Side-chain swaps in a minibinder against a clostridial NERD domain

A leucine near the end of a target helix lay where two helices of the starting binder came together. It belonged to a NERD domain-containing protein from Clostridia, possibly represented here by just one domain, and the binder was an 80-residue miniprotein. All structures and binding effects below were inferred by computation, not observed in experiments.

Target sequence: MKNMLIDENGDYGLEYTNAIWASDQMHRDYHTAKVPLSDADFLLEDEQFIMIVEYKNANTRKARDAGFKTPQFDPMDDKKFTMIIRKFYDFLHYVHLLGKYKPVKYIYVVETPNGDETMRKRLRDKMKTLLPFNLQKNLDTGITLINKVDVLSIDEWNRHDEYGKYPLIKIEESN

Starting binder: SFFDEFSRELPNYNEASLDALVERFKRRFREAAADDDDSSSSSSSSSSSRSFAGLSPRARRLYLDFMYAAMRAQLDRFSR

Here is the predicted structure of the unmutated complex.
């Protein structure tokens, strides 16, 4: 098969042929709390960056049809928001333990039934306030620890000039 | 360790104390970076786009210790 990392539900695969290195081992290695926040945690490496990708698709037919016993997934919820920020800290540490020190991009690919571009931009701006953009600048070392944070739909990821090199491909079960 | 030092001061965090911690970090980081460059006969990186991979292990450890402590403190304050 092609070079693909498959999400936990088997709905989408991340195609990584164009990456220098890729991994989904963070999920297995980082397991003290299997928070129902993501369906996959991907790492990608290119010439300039390490990309930490959180993937959550709460807009599948299965997810909609499950008739959730819990509240519907809301990425703006303060608990979920705090967890996604904490995951960045843990995964940054994980990446550094692997000896990978390129600047990091943190990308939250999140699909929800009512998600729109405005909500995703608000979430990105909120995340940016707790990620170390200002702190790294104020240290005046010239070092970039985090290069970028993005919050994208699957379609926005696939159409992105950079991220679309590693497309998220819907997995066909029968046809 | 430097991480332990910051952890003791973080409960008293405010804008003025954070600025003081940042200035103390800058001094120690500059010292660590300069010492490592001088102990080796090679010296290369010098610009504001300094590479993380180009740091000595000591300078890199100081940077990471500070950054991890500071990031944790910010999240703890947000979370109460």
């Amino acid at each position: 098969m092609k070079n693909m990392l498959i999400d936990e539900n088997g709905d989408y695969g991340l195609e990584y042929t164009n990456a220098i290195w890729a991994s989904d081992q963070m999920h297995r290695d980082y397991h003290t709390a299997k928070v129902p926040l993501s369906d996959a945690d991907f790492l990608l490496e290119d010439e300039q960056f390490i990309m930490i990708v959180e993937y959550k698709n709460a807009n599948t037919r299965k997810a909609r049809d499950a008739g959730f016993k819990t509240p519907q997934f809301d990425p703006m919820d303060d608990k979920k928001f705090t967890m996604i920020i904490r995951k960045f800290y843990d995964f940054l540490h994980y990446v550094h333990l692997l000896g990978k020190y390129k600047p990091v991009k943190y990308i939250y690919v999140v699909e929800t039934p009512n998600g729109d571009e405005t909500m995703r931009k608000r979430l990105r701006d909120k995340m940016k306030t707790l990620l170390p953009f200002n702190l790294q600048k104020n240290l005046d070392t010239g070092i970039t620890l985090i290069n970028k944070v993005d919050v994208l739909s699957i379609d926005e990821w696939n159409r992105h000039d950079e991220y679309g090199k590693y497309p998220l491909i819907k997995i066909e079960e029968s046809n | 360790s430097f991480f332990d030092e910051f952890s003791r001061e973080l409960p008293n965090y405010n804008e003025a104390s954070l600025d003081a911690l940042v200035e103390r970090f800058k001094r120690r980081f500059r010292e660590a970076a300069a010492d490592d460059d001088d102990s080796s006969s090679s010296s290369s990186s010098s610009s504001s786009s300094r590479s993380f991979a180009g740091l000595s292990p000591r300078a890199r450890r100081l940077y990471l210790d500070f950054m991890y402590a500071a990031m944790r403190a910010q999240l703890d304050r947000f979370s109460r």

That leucine was the target's Leu139. The binder's third helix ran from there across the site, its second helix also met the neighboring Thr141, and a binder loop approached Tyr101 and Ile143. Every swap was in the binder, and each candidate was built from and compared with the running best, initially the starting design.

The first candidate carried Arg60Lys and Met67Leu, and predicted binding was reduced. Lys60 still lay against the target's Tyr101, as the arginine had. Met67 had reached Pro132, Leu135, Gln136, Leu139 and Leu145, whereas leucine met only Leu135. A long, flexible methionine probably filled this largely nonpolar pocket better than a shorter, branched side chain.

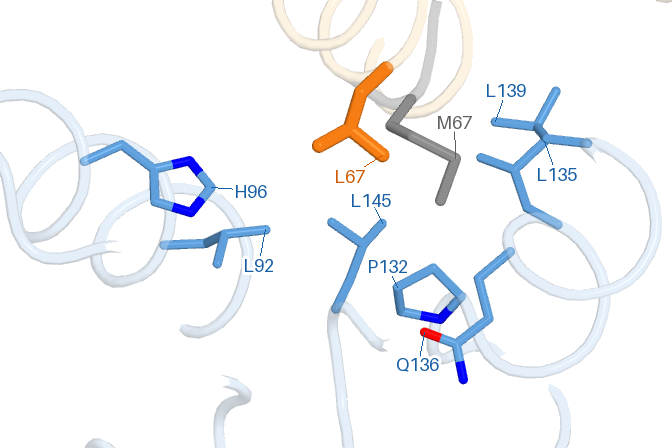
Met67Leu near the target's Pro132, Leu135, Leu139 and Leu145, with the old side chain gray, the new one orange and target residues blue. Each close-up shows one of several predicted models, with close polar atoms joined by dashes; the text follows the consensus of the predictions, so the two can differ.

Ser51Lys, Phe52Leu and Ala70Val together scored above the starting design. Position 51 had no stable target contact either way. Leu52 kept the phenylalanine's contacts with Tyr101 and Ile143 but gave up Leu145, and Val70 met Leu135 as alanine had. The larger valine may have covered that leucine more fully, though no swap could be credited alone. All three were carried forward in the new running best.

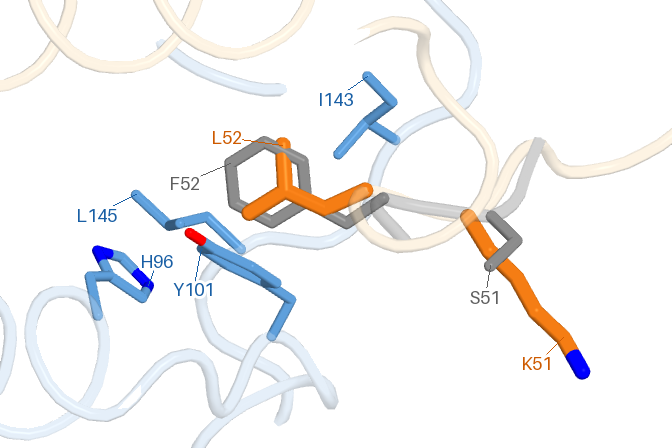
Phe52Leu and Ser51Lys, with the target's Tyr101, Ile143 and Leu145.

The combination of Val22Phe, Leu64Ile and Phe66Ser was predicted to impair binding severely. Phe22 added the target's Leu135 to its Leu139 contact, and Ile64 added Tyr101 to His96. However, small, polar Ser66 lost the ring's contact with Leu139, and the binder's Met67 left Pro132. Uncovering Leu139 was a plausible cause, as was repulsion from the binder's Arg72, now close to the target's Arg86.

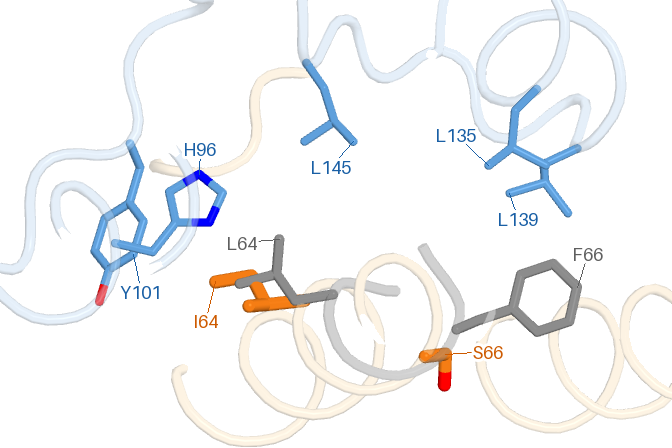
Leu64Ile and Phe66Ser, with the target's His96, Tyr101 and Leu139.

With Ser17Pro, Val22Ile and Ser47Lys, predicted binding was essentially unchanged. Position 17 stayed off the target, while Ile22 kept Leu139 and also reached Asn138. Lys47 formed a salt bridge with the target's Asp140, but a charge pair made from a flexible loop often yields little in water. The swaps were not kept.

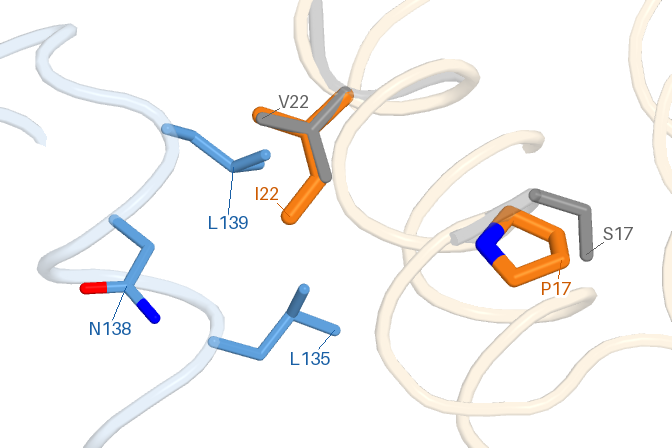
Val22Ile and Ser17Pro, with the target's Leu135, Asn138 and Leu139.

Lys51Glu, Ala53Gly and Ser79Ala scored about level with the running best. Glu51 now grazed the target's Ile143, while positions 53 and 79 only brushed Tyr101 and Thr82, before and after. These positions seemed too peripheral for even a charge reversal to matter.

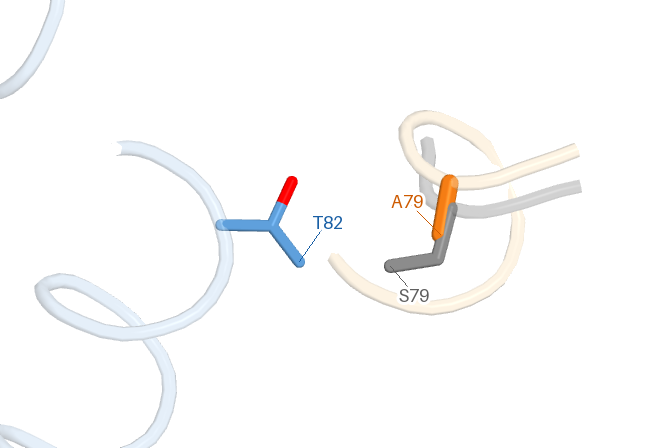
Ser79Ala beside the target's Thr82.

The next candidate, Pro11Ala with Asp19Ala, was superior by the score. Neither position, in the first and second helices respectively, held a stable target contact before or after. Elsewhere, the binder's Tyr68 settled against His96 and its Phe25 left Thr141. The contacts did not explain the gain, but alanine favors a helix more than proline or aspartate does and may have steadied the fold. Both swaps joined the running best.

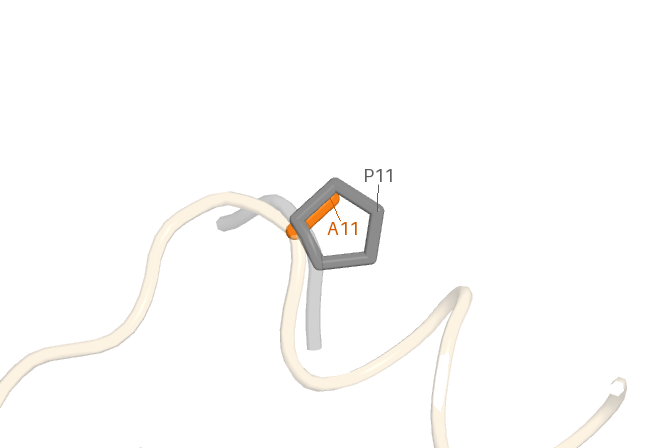
Pro11Ala, with no target residue near enough to be drawn.

Ser47Val, Leu52Phe and Phe78Val were computed to be unfavorable as a set. Val47 lost faint contacts with the target's Thr141 and Gly142, and Val78 kept Leu130 but no longer reached Phe81. Phe52 added His96 and Leu145, yet the binder's Arg50 lost its backbone hydrogen bond with Gly142 and its contact with Ile143. The loop may have been displaced, despite a new bond from its Ser48 to the Thr144 backbone.

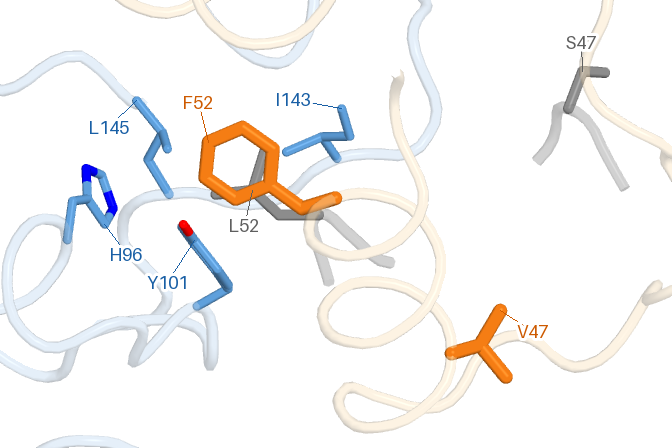
Leu52Phe and Ser47Val, with the target's His96, Tyr101, Ile143 and Leu145.

A candidate bearing Tyr63Arg, Met67Gln and Val70Ala scored far below the running best. No reliable pose was predicted, so new contacts could not be assigned. Tyr63 had covered the target's Leu139, Thr141 and Ile143, Met67 had filled the adjoining pocket, and Val70 had met Leu135. Putting charged and polar groups on this hydrophobic surface, while shrinking their neighbor, probably undid the center of the interface.

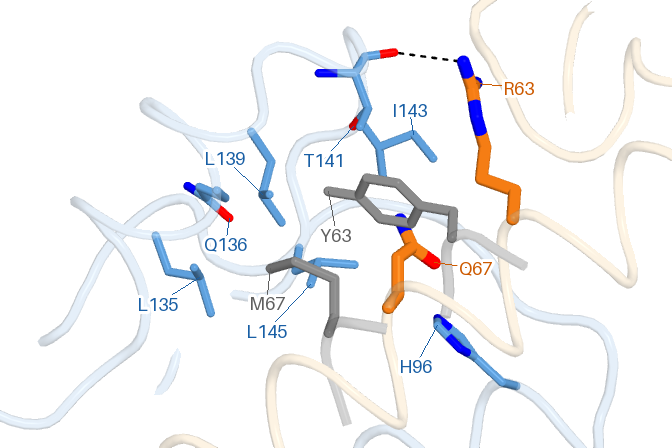
Met67Gln and Tyr63Arg, with the target's Leu135, Leu139, Ile143 and Leu145.

Val22Ala, Leu75Tyr and Phe78Tyr left predicted binding much as it was. Ala22 only skimmed Leu139, which also lost contact with the binder's Tyr63 and Met67, while the binder's Lys26 gained a salt bridge to Asp140. Tyr75 added Tyr89 to the leucine's partners, Thr82, Ile85 and Arg86, and Tyr78 retained Phe81 and Leu130. This end of the site apparently had room for larger, more polar side chains.

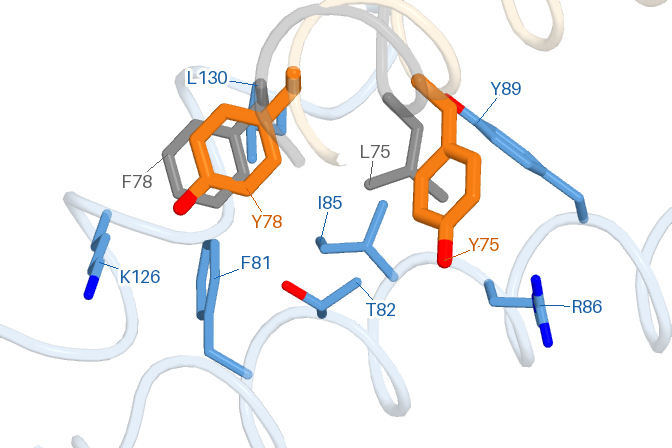
Leu75Tyr and Phe78Tyr, with the target's Phe81, Ile85, Arg86, Tyr89 and Leu130.

For Val22Ile, Ser47Lys and Phe78Glu, the score hardly moved. Ile22 met Leu139 as valine had, and Lys47 found no lasting partner this time. Glu78 kept Leu130 but lost Phe81. That a charge could replace the ring here suggested that losing Phe81 had not by itself caused the earlier drop with Val78.

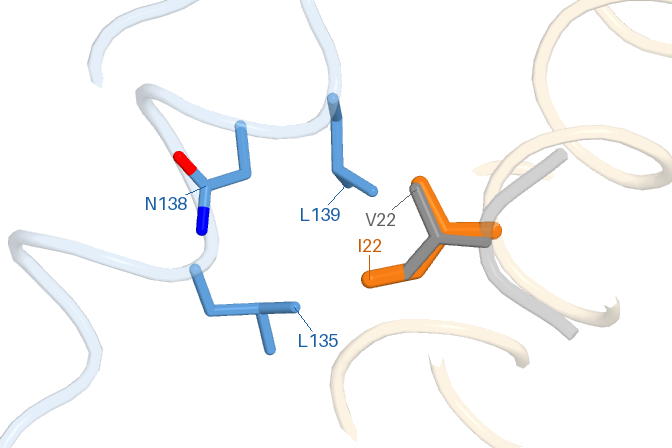
Val22Ile, with the target's Leu135, Asn138 and Leu139.

Tyr63Gln paired with Met67Val was inferior by the score. Gln63 kept the tyrosine's partners, added Leu145 and hydrogen bonded to Thr141. Val67 gained Tyr89 but fell short of Gln136 and Leu139, and the binder's Lys26 and Tyr68 lost their hydrogen bonds to Asn138 and His96. The new polar bond seemed not to repay the loss of hydrophobic bulk.

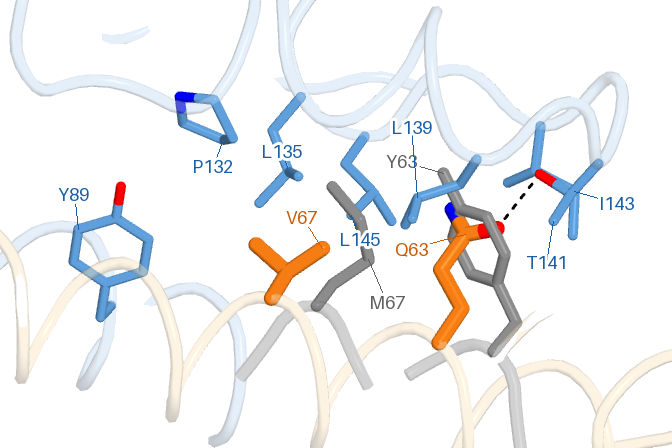
Met67Val and Tyr63Gln, with the target's Pro132, Leu135, Leu139 and Thr141.

Ser48Thr and Tyr63Phe made no clear difference to predicted binding. Thr48 stayed at the fringe near Thr141 and Gly142, and the binder's Arg50 eased off Gly142. Phe63 covered Leu139, Thr141 and Ile143 just as tyrosine had, suggesting that the ring mattered more than its hydroxyl.

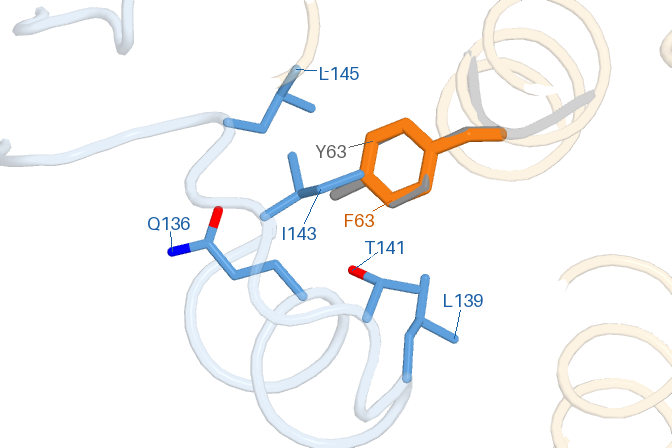
Tyr63Phe, with the target's Leu139, Thr141 and Ile143.

Leu52Met with Tyr68Phe scored neither clearly above nor below the running best. Methionine preserved the contacts with Tyr101 and Ile143. Phe68, lacking a hydroxyl, gave up His96 and its hydrogen bond, kept His93 and gained Leu92. The added nonpolar contact may have offset the bond.

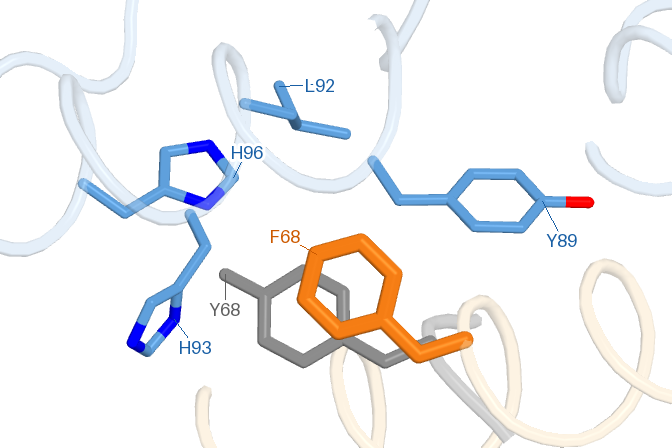
Tyr68Phe, with the target's Leu92, His93 and His96.

Under Arg50Phe, Arg60Phe and Leu64His, predicted binding was greatly reduced. Phe50 met Thr141 and Ile143 but lost the backbone bond with Gly142. Phe60 abandoned Tyr101 for His93, His96 and Leu97. His64 also left Tyr101 and hydrogen bonded to His96, from which the binder's Tyr68 withdrew. With the binder's Leu55 off Ile143 too, the pose appeared to have shifted, loosening its hold on the target's loops.

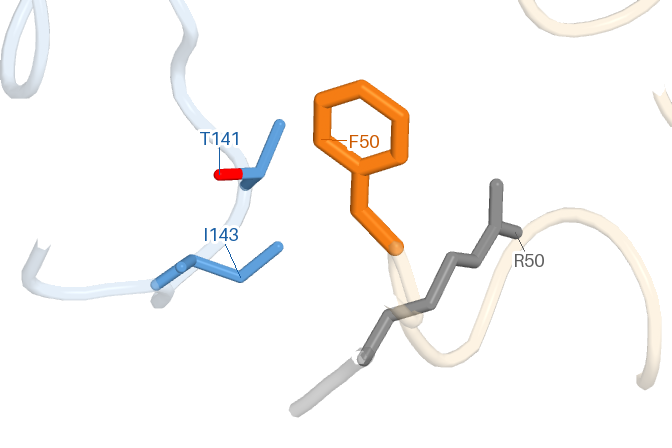
Arg50Phe beside the target's Thr141 and Ile143, with the old binder superposed on the new pose.

The pair Val22Tyr and Leu52Val was computed to be roughly neutral. Tyr22 reached Leu135 as well as Leu139, while the shorter Val52 kept Tyr101 but lost Ile143, which the binder's Phe29 now touched. The tolerated ring at position 22 suggested that bulk there was not the main problem in the earlier Phe22 candidate.

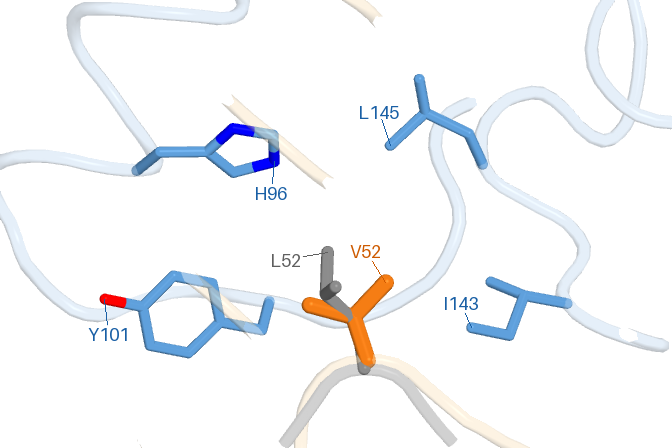
Leu52Val, with the target's Tyr101, Ile143 and Leu145.

Predicted binding was effectively unchanged by Ser47Lys, Ala53Gly and Arg77Ala. Lys47 brushed Thr141 and Gly142 as serine had, Gly53 loosened the alanine's contact with Tyr101, and position 77 remained clear of the target. These outlying side chains appeared to contribute little.

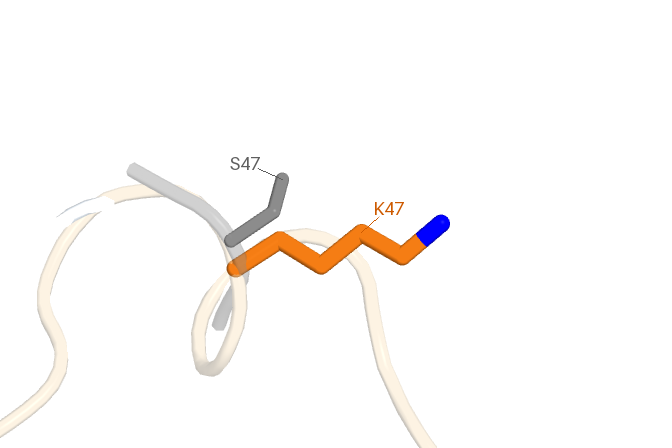
Ser47Lys, with no target residue near enough to be drawn.

Phe25Trp, Phe29Leu and Asp76Asn proved far inferior by the score. Trp25 kept Leu139 and added Thr141, which Leu29 now only grazed, and Asn76 lost a faint contact with Arg86. The binder's Lys26 lost its bond to the Asn138 backbone, and its Tyr68 eased off His96. These modest changes did not fully explain the drop; resizing neighboring rings may have disturbed how the binder's own helices fitted together.

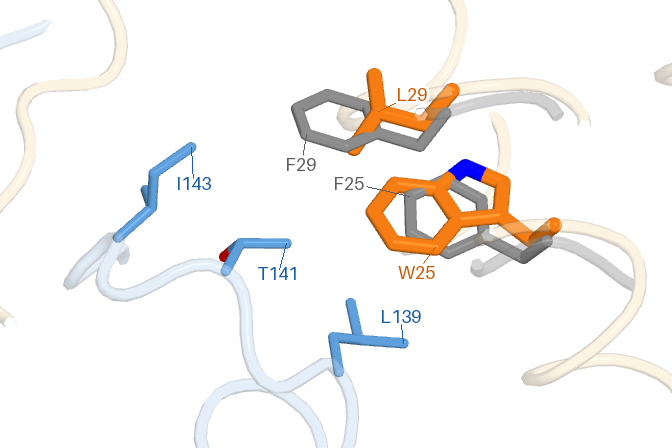
Phe25Trp and Phe29Leu, with the target's Leu139, Thr141 and Ile143.

Arg60Leu, Tyr68Phe and Leu75Phe scored on a par with the running best. Leu60 and Phe68 lost the hydrogen bonds to Tyr101 and His96 but stayed against those rings, and Phe68 also reached Tyr89 and Leu92. Phe75 kept Thr82, Ile85 and Arg86. Nonpolar contact seemed able to stand in for both bonds.

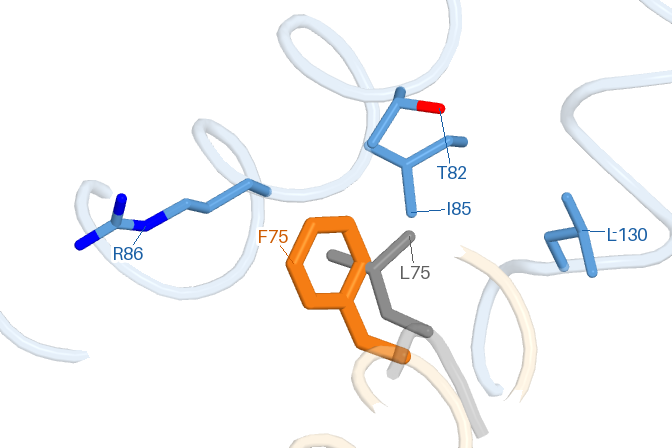
Leu75Phe, with the target's Thr82, Ile85 and Arg86.

The best design overall was the sixth candidate, carrying Pro11Ala, Asp19Ala, Ser51Lys, Phe52Leu and Ala70Val. It scored far above the starting design, and its interface was predicted with confidence.

Final binder: SFFDEFSRELANYNEASLAALVERFKRRFREAAADDDDSSSSSSSSSSSRKLAGLSPRARRLYLDFMYAVMRAQLDRFSR

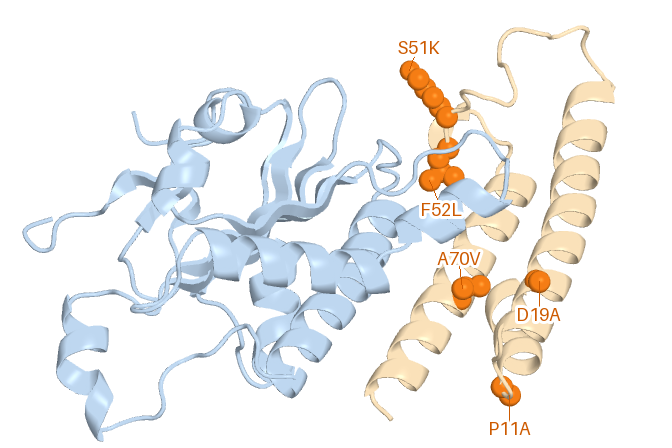
The final complex, with the target pale blue, the binder pale orange and side chains that differ from the start as orange spheres.

The predictions favored close hydrophobic cover of the target's Pro132, Leu135, Leu139, Ile143 and Leu145. On the binder, that meant methionine at 67, tyrosine or phenylalanine at 63, phenylalanine at 66 and valine at 70, with Phe25 and Phe29 alongside at Leu139 and Thr141. They also favored keeping the bonds from Lys26 to the Asn138 backbone and from the Arg50 backbone to Gly142, and possibly alanines at 11 and 19, away from the interface.

Around the target's His96 and Tyr101, the predictions accepted leucine, methionine or valine at 52, arginine or leucine at 60, and tyrosine or phenylalanine at 68, with leucine retained at 64. Position 75 took leucine or an aromatic ring, and positions 22 and 78 tolerated varied side chains. Although swaps were always tested in groups, the predictions argued against shorter or polar residues at 63, 66 and 67, resizing the rings at 25 and 29, and introducing rings at 50, 60 and 64 together.